Fitting a nanobody to the strands of a GOLD domain

How can a binder cover a surface that mixes aromatic rings with acidic side chains? Rings favor nonpolar neighbors, while carboxylates are costly to bury without a polar partner. This is the problem posed by a site on the strands of a GOLD domain-containing protein from Flavobacteriaceae. The structures and binding effects described here may be plausible, but all are computed rather than measured.

Target sequence: MKKLFFFVFILYSFWSCSLGDDTDSFNYEFVPIENVTIADTLVLDAVHTVVYSYYRPTSCHGFHDLYYSAEDNERTVAVINAVYDNSDCEPLEENSDNLIERTFNFKPLNTGTYVFKFWQGLDENDEDQYLVFEIPVED

Starting nanobody: QLQLVESGGGLVQAGGSMRLSCAASGSGFVFMVGWHRQAPGKQRELVAAIIGDITYYDDSVKGRFTISRDNTKNTVYLQMNSLKVEDTAVYYCARSRSLYGGTTYWGQGTQVTVSS

Backbone model:
């Protein structure tokens, strides 16, 4: 029956973009860094692994990217999470099960002292807090 | 303390262009910066935002507005092209902890008026 094929084509048109257009399914958020492990000294032109950790705030948070800003020998680092827009997000306790550990590599190309600033959130006055490392380069 | 200073607003004809600047003071700060606007009789709305390399645009401005950041000047720009009368508003620069909500600092605002 050719009328049945006509209904199939009409139903096909109802499946267009409107069903898939939930463009705000998640948010992006800075998450404070808990701990950092970095070498006490850097070797010029050598690759160094930096280890950092943060507590996963909710069951809807996932790692997205590392904010990394370089200005002279100063490096500012912060964690960005994607936060999924779900009705079932559960807050997570700050314990070892919810501590996320990640790494990045750093290669000093200049002598002097590098200053690393790892963002640790806001204080009670809404001012940025940092874990700060001043690390000399061996040449 | 972080401070945000907007500039670049004013009067422009429909179809014209304008660039807003949001200069941030302070060192080593973490940037999520949004441009919000408030038209007469309306609620303040998020127009565009930037976090790291991620950009967001409201559908009403997508393709016409471009947000960008110059870290060496601690400045965020909003390039507004093909301006319409309905873009008339006070534009606010804001620092936030998240893309949606969590605003911690507001600028003073700069008036943008688009004439027909």
């Amino acid at each position: 029956m050719k009328k049945l094929f006509f209904f199939v084509f009409i139903l096909y048109s109802f499946w267009s973009c409107s069903l898939g257009d939930d463009t705000d399914s998640f948010n992006y958020e800075f998450v404070p860094i808990e701990n950092v492990t970095i070498a006490d000294t850097l070797v010029l032109d050598a690759v160094h692994t930096v280890v950092y950790s943060y507590y996963r705030p909710t069951s809807c948070h996932g790692f997205h990217d590392l904010y990394y800003s370089a200005e002279d020998n100063e490096r500012t680092v912060a964690v960005i999470n994607a936060v999924y827009d779900n009705s079932d997000c559960e807050p997570l306790e700050e314990n070892s099960d919810n501590l996320i550990e990640r790494t990045f590599n750093f290669k000093p190309l200049n002598t002097g002292t590098y200053v690393f600033k790892f963002w640790q959130g806001l204080d009670e006055n809404d001012e940025d807090q940092y874990l700060v490392f001043e690390i000399p380069v061996e040449d | 303390q972080l401070q945000l200073v907007e500039s670049g607003g004013g009067l422009v004809q429909a179809g014209g262009s304008m660039r807003l600047s949001c200069a941030a003071s302070g060192s080593g700060f973490v940037f999520m910066v949004g441009w919000h606007r408030q038209a007469p009789g309306k609620q303040r709305e998020l127009v565009a935002a930037i976090i790291g390399d991620i950009t967001y645009y409201d559908d009403s401005v997508k393709g016409r507005f471009t947000i960008s950041r110059d870290n060496t000047k601690n400045t965020v720009y909003l390039q507004m092209n093909s301006l319409k009368v309905e873009d008339t508003a006070v534009y606010y620069c804001a620092r936030s902890r998240s893309l949606y909500g969590g605003t911690t600092y507001w600028g003073q605002g700069t008036q943008v008026t688009v004439s027909s």

Numbering is sequential along each chain, and residues belong to the nanobody unless labeled as the target's. Each variant is made from and compared with the reference, the best design so far, which is initially the starting nanobody.

We begin with Tyr56→Asn and Arg97→Tyr. Tyr56 in CDR2 has no lasting contact, while Arg97 in CDR3 pairs its backbone with target Phe30 and rests against target Leu122. Predicted binding is greatly reduced. No reliable complex emerges, so the contacts cannot say why.

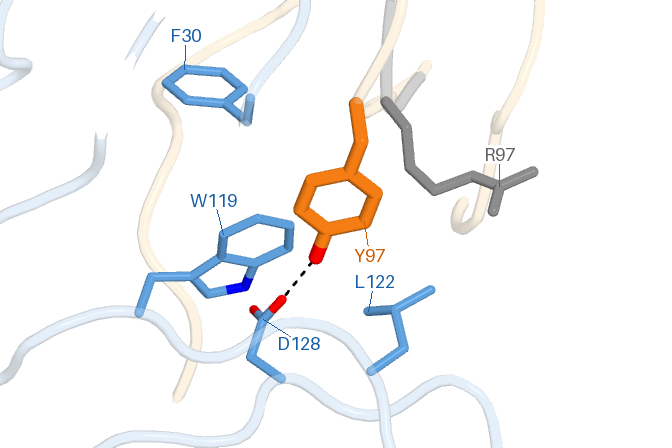
Arg97→Tyr near target Phe30 and Leu122, with the old side chain gray, the new one orange and target residues blue. Dashes in these pictures mark polar contacts in a single prediction; the text goes by what most predictions agree on, which may be fewer bonds.

Next come Arg97→Glu, Ser98→Asp, Leu99→Ala and Tyr105→His, all in CDR3. Beyond Arg97's contacts, Ser98 touches target Glu29, Leu99 hydrogen-bonds through its backbone to target Asn27 and Tyr28, and Tyr105 bonds to the backbone of target Asp126. The variant badly underperforms in silico. Its placement is uncertain, perhaps because an acidic site repels the added carboxylates.

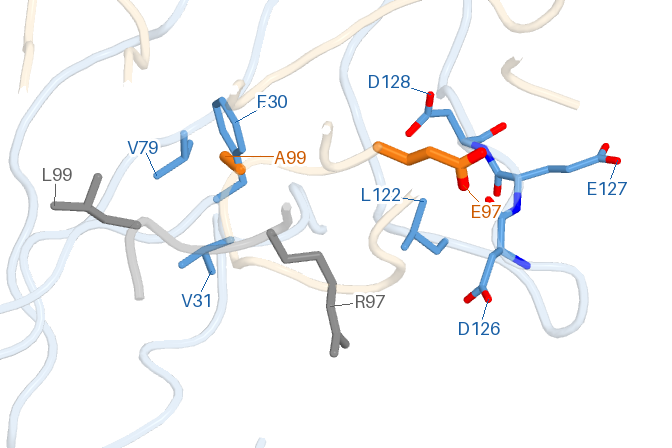
Leu99→Ala and Arg97→Glu, overlaid on the reference pose, near target Phe30 and Asp128.

Consider Val33→Met, Gly52→Ser, Arg97→Val and Tyr100→Thr. Val33 in CDR1 has no regular partner, Gly52 grazes target Tyr67 and Ile80, and Tyr100 lies against target Asn27, bonding to it through the backbone. The set is expected to reduce affinity. Val97 keeps the backbone pairing, but the nanobody shifts and Leu99 loses its bond to target Asn27, which may contribute.

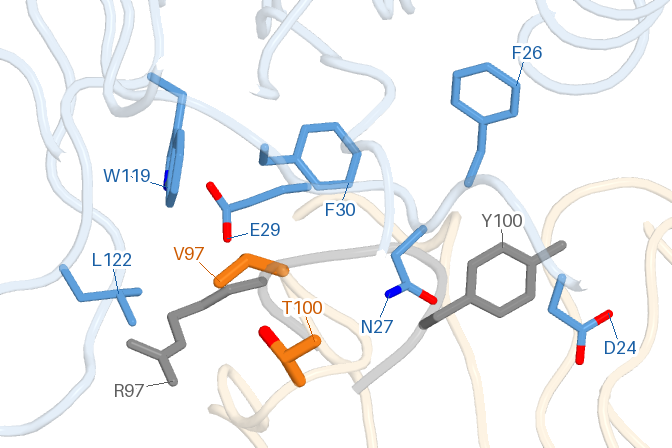
Arg97→Val and Tyr100→Thr near target Asn27, Phe30 and Trp119.

Another variant combines Gly28→Ser, Phe31→Tyr, Ile54→Val and Tyr100→Arg. Gly28 skims the target around Thr76, Phe31 brushes target Phe30 and Tyr67, and Ile54 meets target Tyr28 and His64. Predicted binding is sharply reduced. Without a dependable model of the complex, the cause stays open.

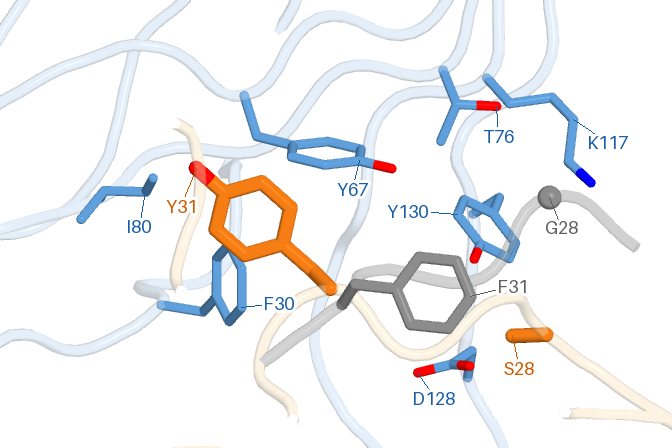
Phe31→Tyr and Gly28→Ser, overlaid on the reference pose, near target Phe30, Tyr67 and Thr76.

Ser98→Gly alone removes a small side chain lying against target Glu29. It is expected to reduce affinity severely. No clear binding mode remains, possibly because glycine loosens the backbone between Arg97 and Leu99, which both pair with the target strand.

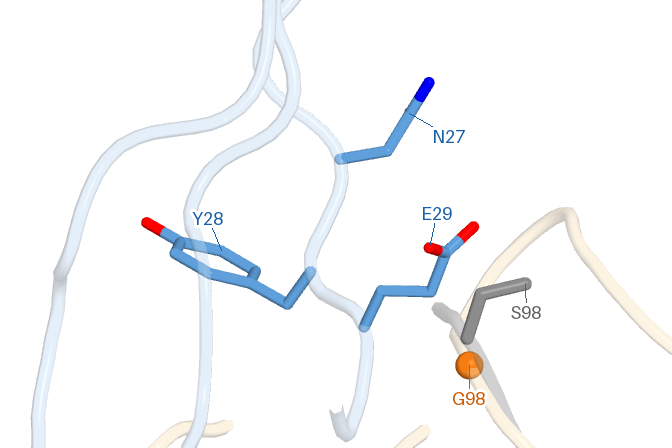
Ser98→Gly beside target Asn27, Tyr28 and Glu29.

Ile51→Leu moves a methyl branch in a CDR2 side chain seated on target Tyr28, Phe30 and Ile80. Predicted binding is improved, and this variant becomes the reference. Leu51 keeps those neighbors and adds target Glu29, suggesting that branching farther from the backbone fits better. Elsewhere, hydrogen bonds appear from Gln1, Asn71 and Arg95 to target Glu127, Tyr67 and Asp126, respectively.

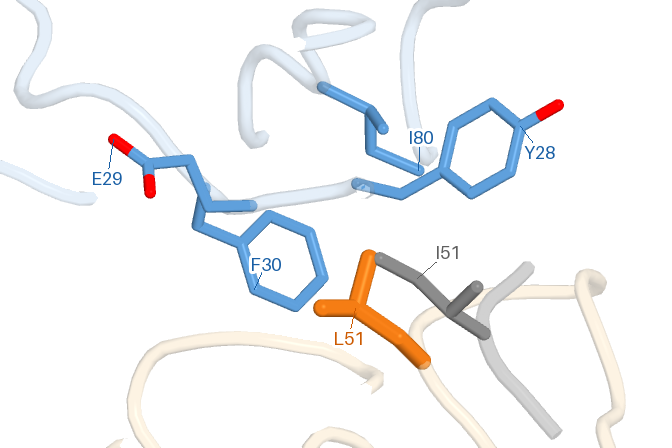
Ile51→Leu among target Tyr28, Glu29, Phe30 and Ile80.

Now the reversal Leu51→Ile accompanies Met32→Asp, Arg95→His and Arg97→Leu. Met32 covers target Phe30 and Trp119, Arg95 forms a salt bridge with target Asp128, and Arg97 makes only glancing contacts. This combination underperforms heavily in silico. It cannot be placed reliably; a carboxylate against aromatic rings and a lost salt bridge are both plausible costs.

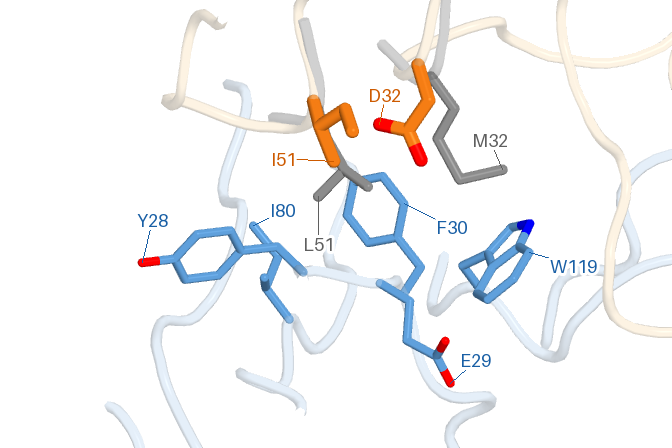
Leu51→Ile and Met32→Asp, overlaid on the reference pose, near target Phe30, Ile80 and Trp119.

Phe31→Leu and Thr103→Ala replace a ring that just reaches target Phe30 and a CDR3 residue without a stable contact. The pair is expected to enhance affinity, and both replacements are kept. Leu31 settles against target Phe30 and Tyr67, and Ser98 bonds to target Asn27 instead of target Glu29. Since Ala103 remains unengaged, leucine's fit is the likelier cause, though it is not tested alone.

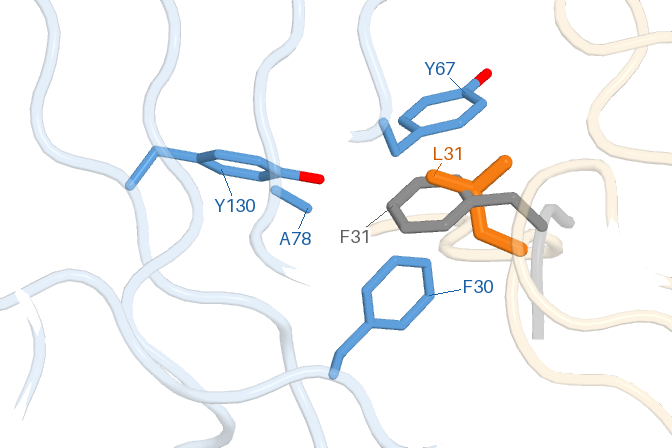
Phe31→Leu near target Phe30 and Tyr67.

Take Gly52→Asp with Arg97→Tyr. Gly52 lightly touches target Phe30 and Tyr67, and Arg97 grazes target Glu29. Predicted binding is much reduced. No convincing complex forms, perhaps because both replacements make the nanobody more negative beside an acidic site.

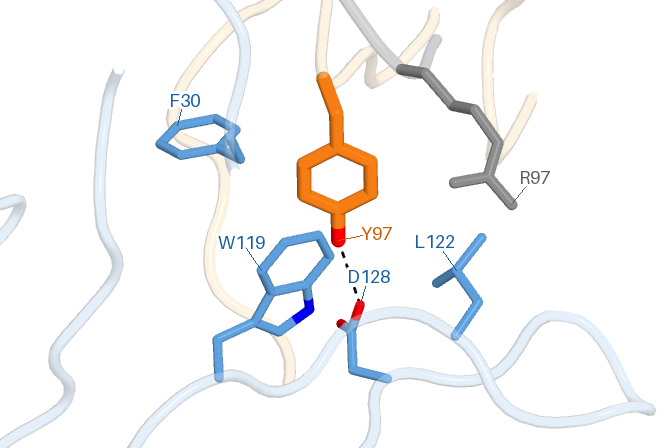
Arg97→Tyr near target Phe30, Trp119 and Asp128.

Leu31→Tyr and Arg95→Tyr put rings where leucine meets target Phe30 and Tyr67 and arginine bonds to target Asp126 and Asp128. In silico, the variant underperforms by a wide margin. Its position is unresolved, but tyrosine cannot supply the salt bridge and may be too bulky at position 31.

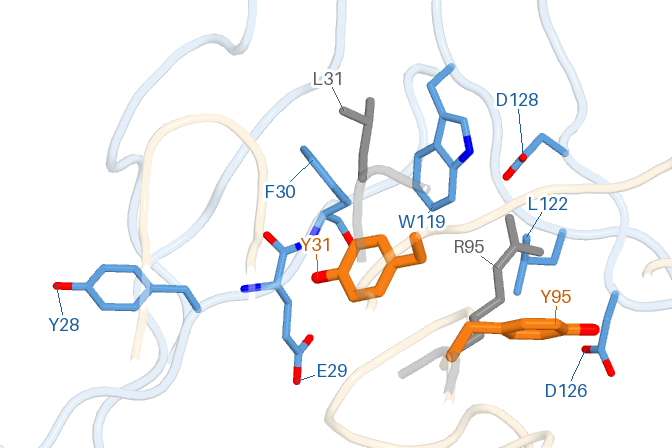
Leu31→Tyr and Arg95→Tyr, overlaid on the reference pose, near target Phe30 and Asp128.

Ile54→Phe, Arg97→Asn, Tyr100→Ser and Thr104→His arrive together. Ile54 contacts target Tyr28 and Ile80, Tyr100 contacts target Phe26 and Asn27, and Arg97 and Thr104 brush target Glu29 and Asp126, respectively. These replacements are expected to reduce affinity greatly. There is no trustworthy structure from which to apportion the loss.

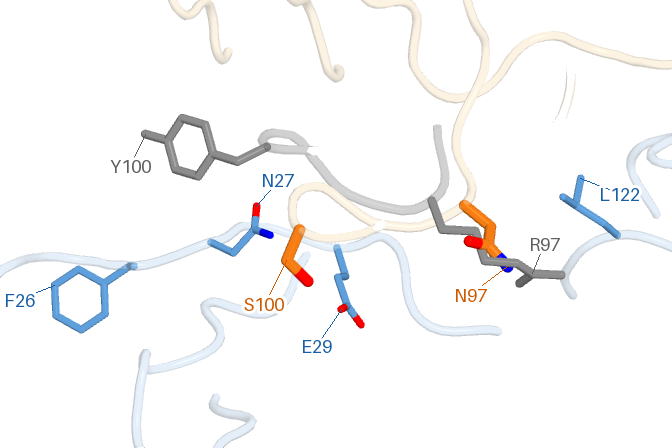
Tyr100→Ser and Arg97→Asn, overlaid on the reference pose, near target Phe26, Asn27 and Glu29.

Gly52→Trp and Arg95→Tyr alter the glycine beside target Phe30 and Tyr67 and the arginine paired with target Asp128. Predicted binding is strongly reduced. The nanobody finds no definite position, which could reflect crowding by tryptophan, the missing charge, or both.

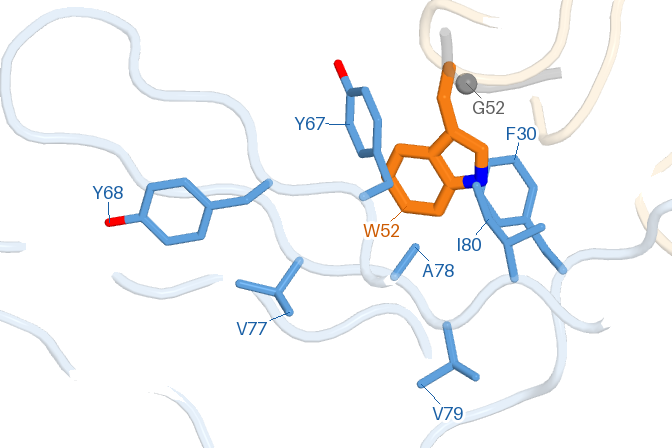
Gly52→Trp, overlaid on the reference pose, near target Phe30, Tyr67 and Ile80.

Turn to Phe29→Gln with Ile54→Phe. Phe29 in CDR1 lies against target Trp119 and Asp128, and Ile54 against target Tyr28 and Ile80. The pair severely underperforms in silico. Gln29 instead hydrogen-bonds to target Thr76, while Phe54 touches target Tyr28 and His64. The new polar bond may be poor compensation for lost aromatic packing, although Phe54 could share responsibility.

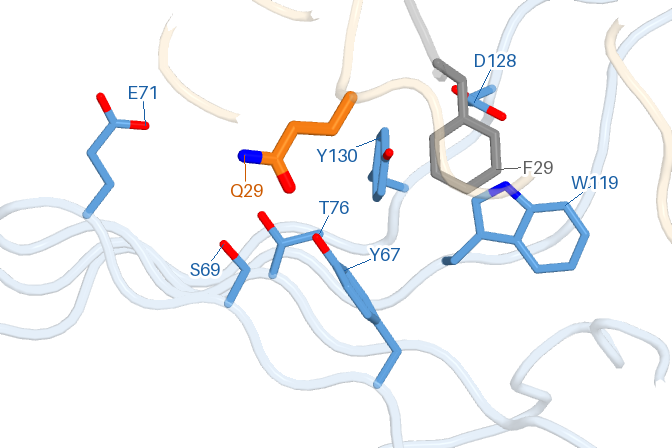
Phe29→Gln near target Thr76, Trp119 and Asp128.

The next set is Gly28→Ser, Met32→Ala, Gly52→Ser and Tyr100→Thr. Both glycines make marginal contacts, Met32 rests on target Phe30 and Trp119, and Tyr100 on target Phe26 and Asn27. This variant outperforms the reference in silico and takes its place. Thr100 keeps the backbone bond to target Asn27 and adds a side-chain bond. Ala32 hardly reaches target Phe30, while Leu31 trades target Tyr67 for target Trp119, and Arg97 regains its backbone pairing. Trimming methionine may make room for its neighbors, but no replacement is isolated, and Ser52 and Thr100 also occur in an earlier losing combination.

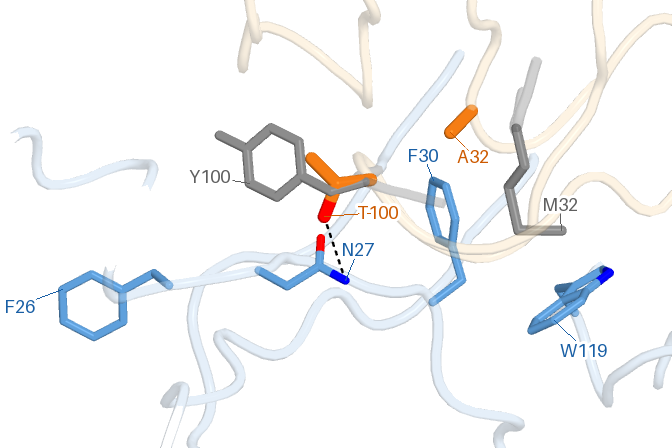
Tyr100→Thr and Met32→Ala near target Asn27, Phe30 and Trp119.

Arg95→Lys changes the positive group facing target Asp128. Predicted binding is reduced. Lys95 bonds to the backbone of target Asp126 without forming the salt bridge, and Phe29 loses its packing against target Phe30, Thr76 and Ala78. Charge alone seems insufficient; arginine's reach and forked guanidinium group probably matter.

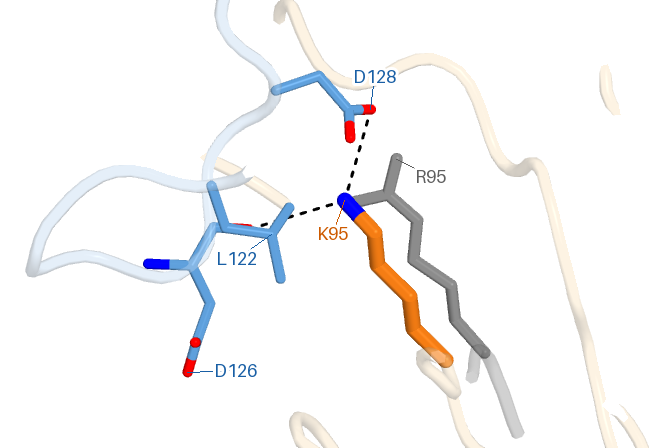
Arg95→Lys near target Leu122, Asp126 and Asp128.

Now take Leu31→Tyr, Leu51→Glu, Arg95→Gln and Leu99→Ile. Leu31 and Leu51 both contact target Phe30, Arg95 pairs with target Asp128, and Leu99 holds target Tyr28 by packing and backbone bonding. The set is expected to reduce affinity drastically. No credible arrangement results, plausibly because it puts polar groups on a nonpolar patch while removing the salt bridge.

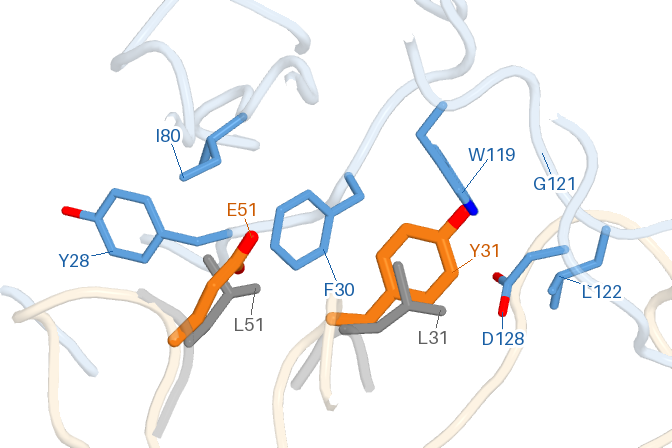
Leu31→Tyr and Leu51→Glu, overlaid on the reference pose, near target Tyr28, Phe30 and Trp119.

Ala32→Ile and Gly101→Gln enlarge residues that skim target Phe30 and Asn27, respectively. The variant underperforms in silico. Ile32 presses on target Phe30, the nanobody shifts, and Val30 gains contacts while Phe29 loses them. Gln101 stays marginal, so bulk at position 32 may be what displaces the loop.

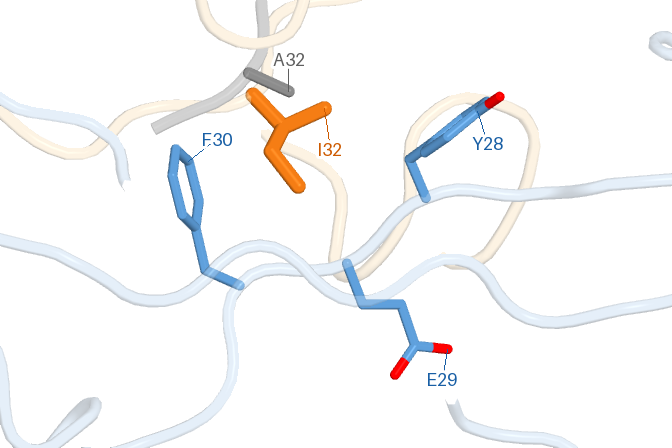
Ala32→Ile beside target Tyr28, Glu29 and Phe30.

Leu51→Phe places a ring where leucine meets target Tyr28, Glu29, Phe30 and Ile80. Predicted binding is greatly reduced. Phe51 has the same neighbors, so the contacts do not explain the loss; a large, flat ring may simply fit less well.

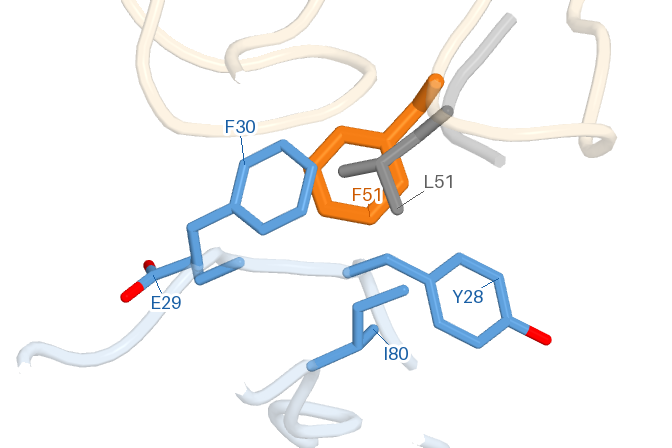
Leu51→Phe among target Tyr28, Glu29, Phe30 and Ile80.

The best design overall carries Gly28→Ser, Phe31→Leu, Met32→Ala, Ile51→Leu, Gly52→Ser, Tyr100→Thr and Thr103→Ala. Its predicted binding is greatly improved over the start, and its interface is modelled with confidence.

Final nanobody: QLQLVESGGGLVQAGGSMRLSCAASGSSFVLAVGWHRQAPGKQRELVAAILSDITYYDDSVKGRFTISRDNTKNTVYLQMNSLKVEDTAVYYCARSRSLTGGATYWGQGTQVTVSS

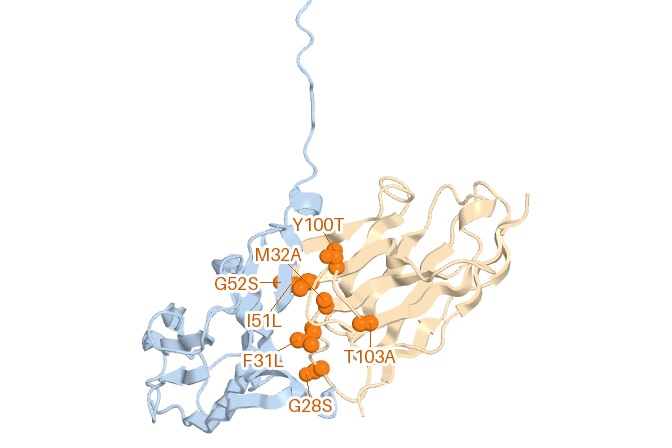
The final complex, with the target pale blue, the nanobody pale orange and side chains that differ from the start as orange spheres.

The predictions favor a binder that surrounds target Phe30 with well-fitted nonpolar side chains. Phe29 spreads toward target Tyr67, Trp119 and Tyr130, Leu31 reaches target Trp119 and Leu122, and Leu51 covers target Tyr28 and Ile80, with Ile54 alongside. In CDR3, they favor backbone pairing of Arg97 and Leu99 with target Phe30 and Tyr28, serine between them, and a salt bridge from Arg95 to target Asp128. A small residue at 32 and threonine at 100, facing target Asn27, are supported only in combination. Single replacements argue against isoleucine or phenylalanine at 51, lysine at 95 and glycine at 98. Less directly, the predictions also disfavor tyrosine at 31, replacing Phe29 or Arg97, and adding acidic side chains to this interface.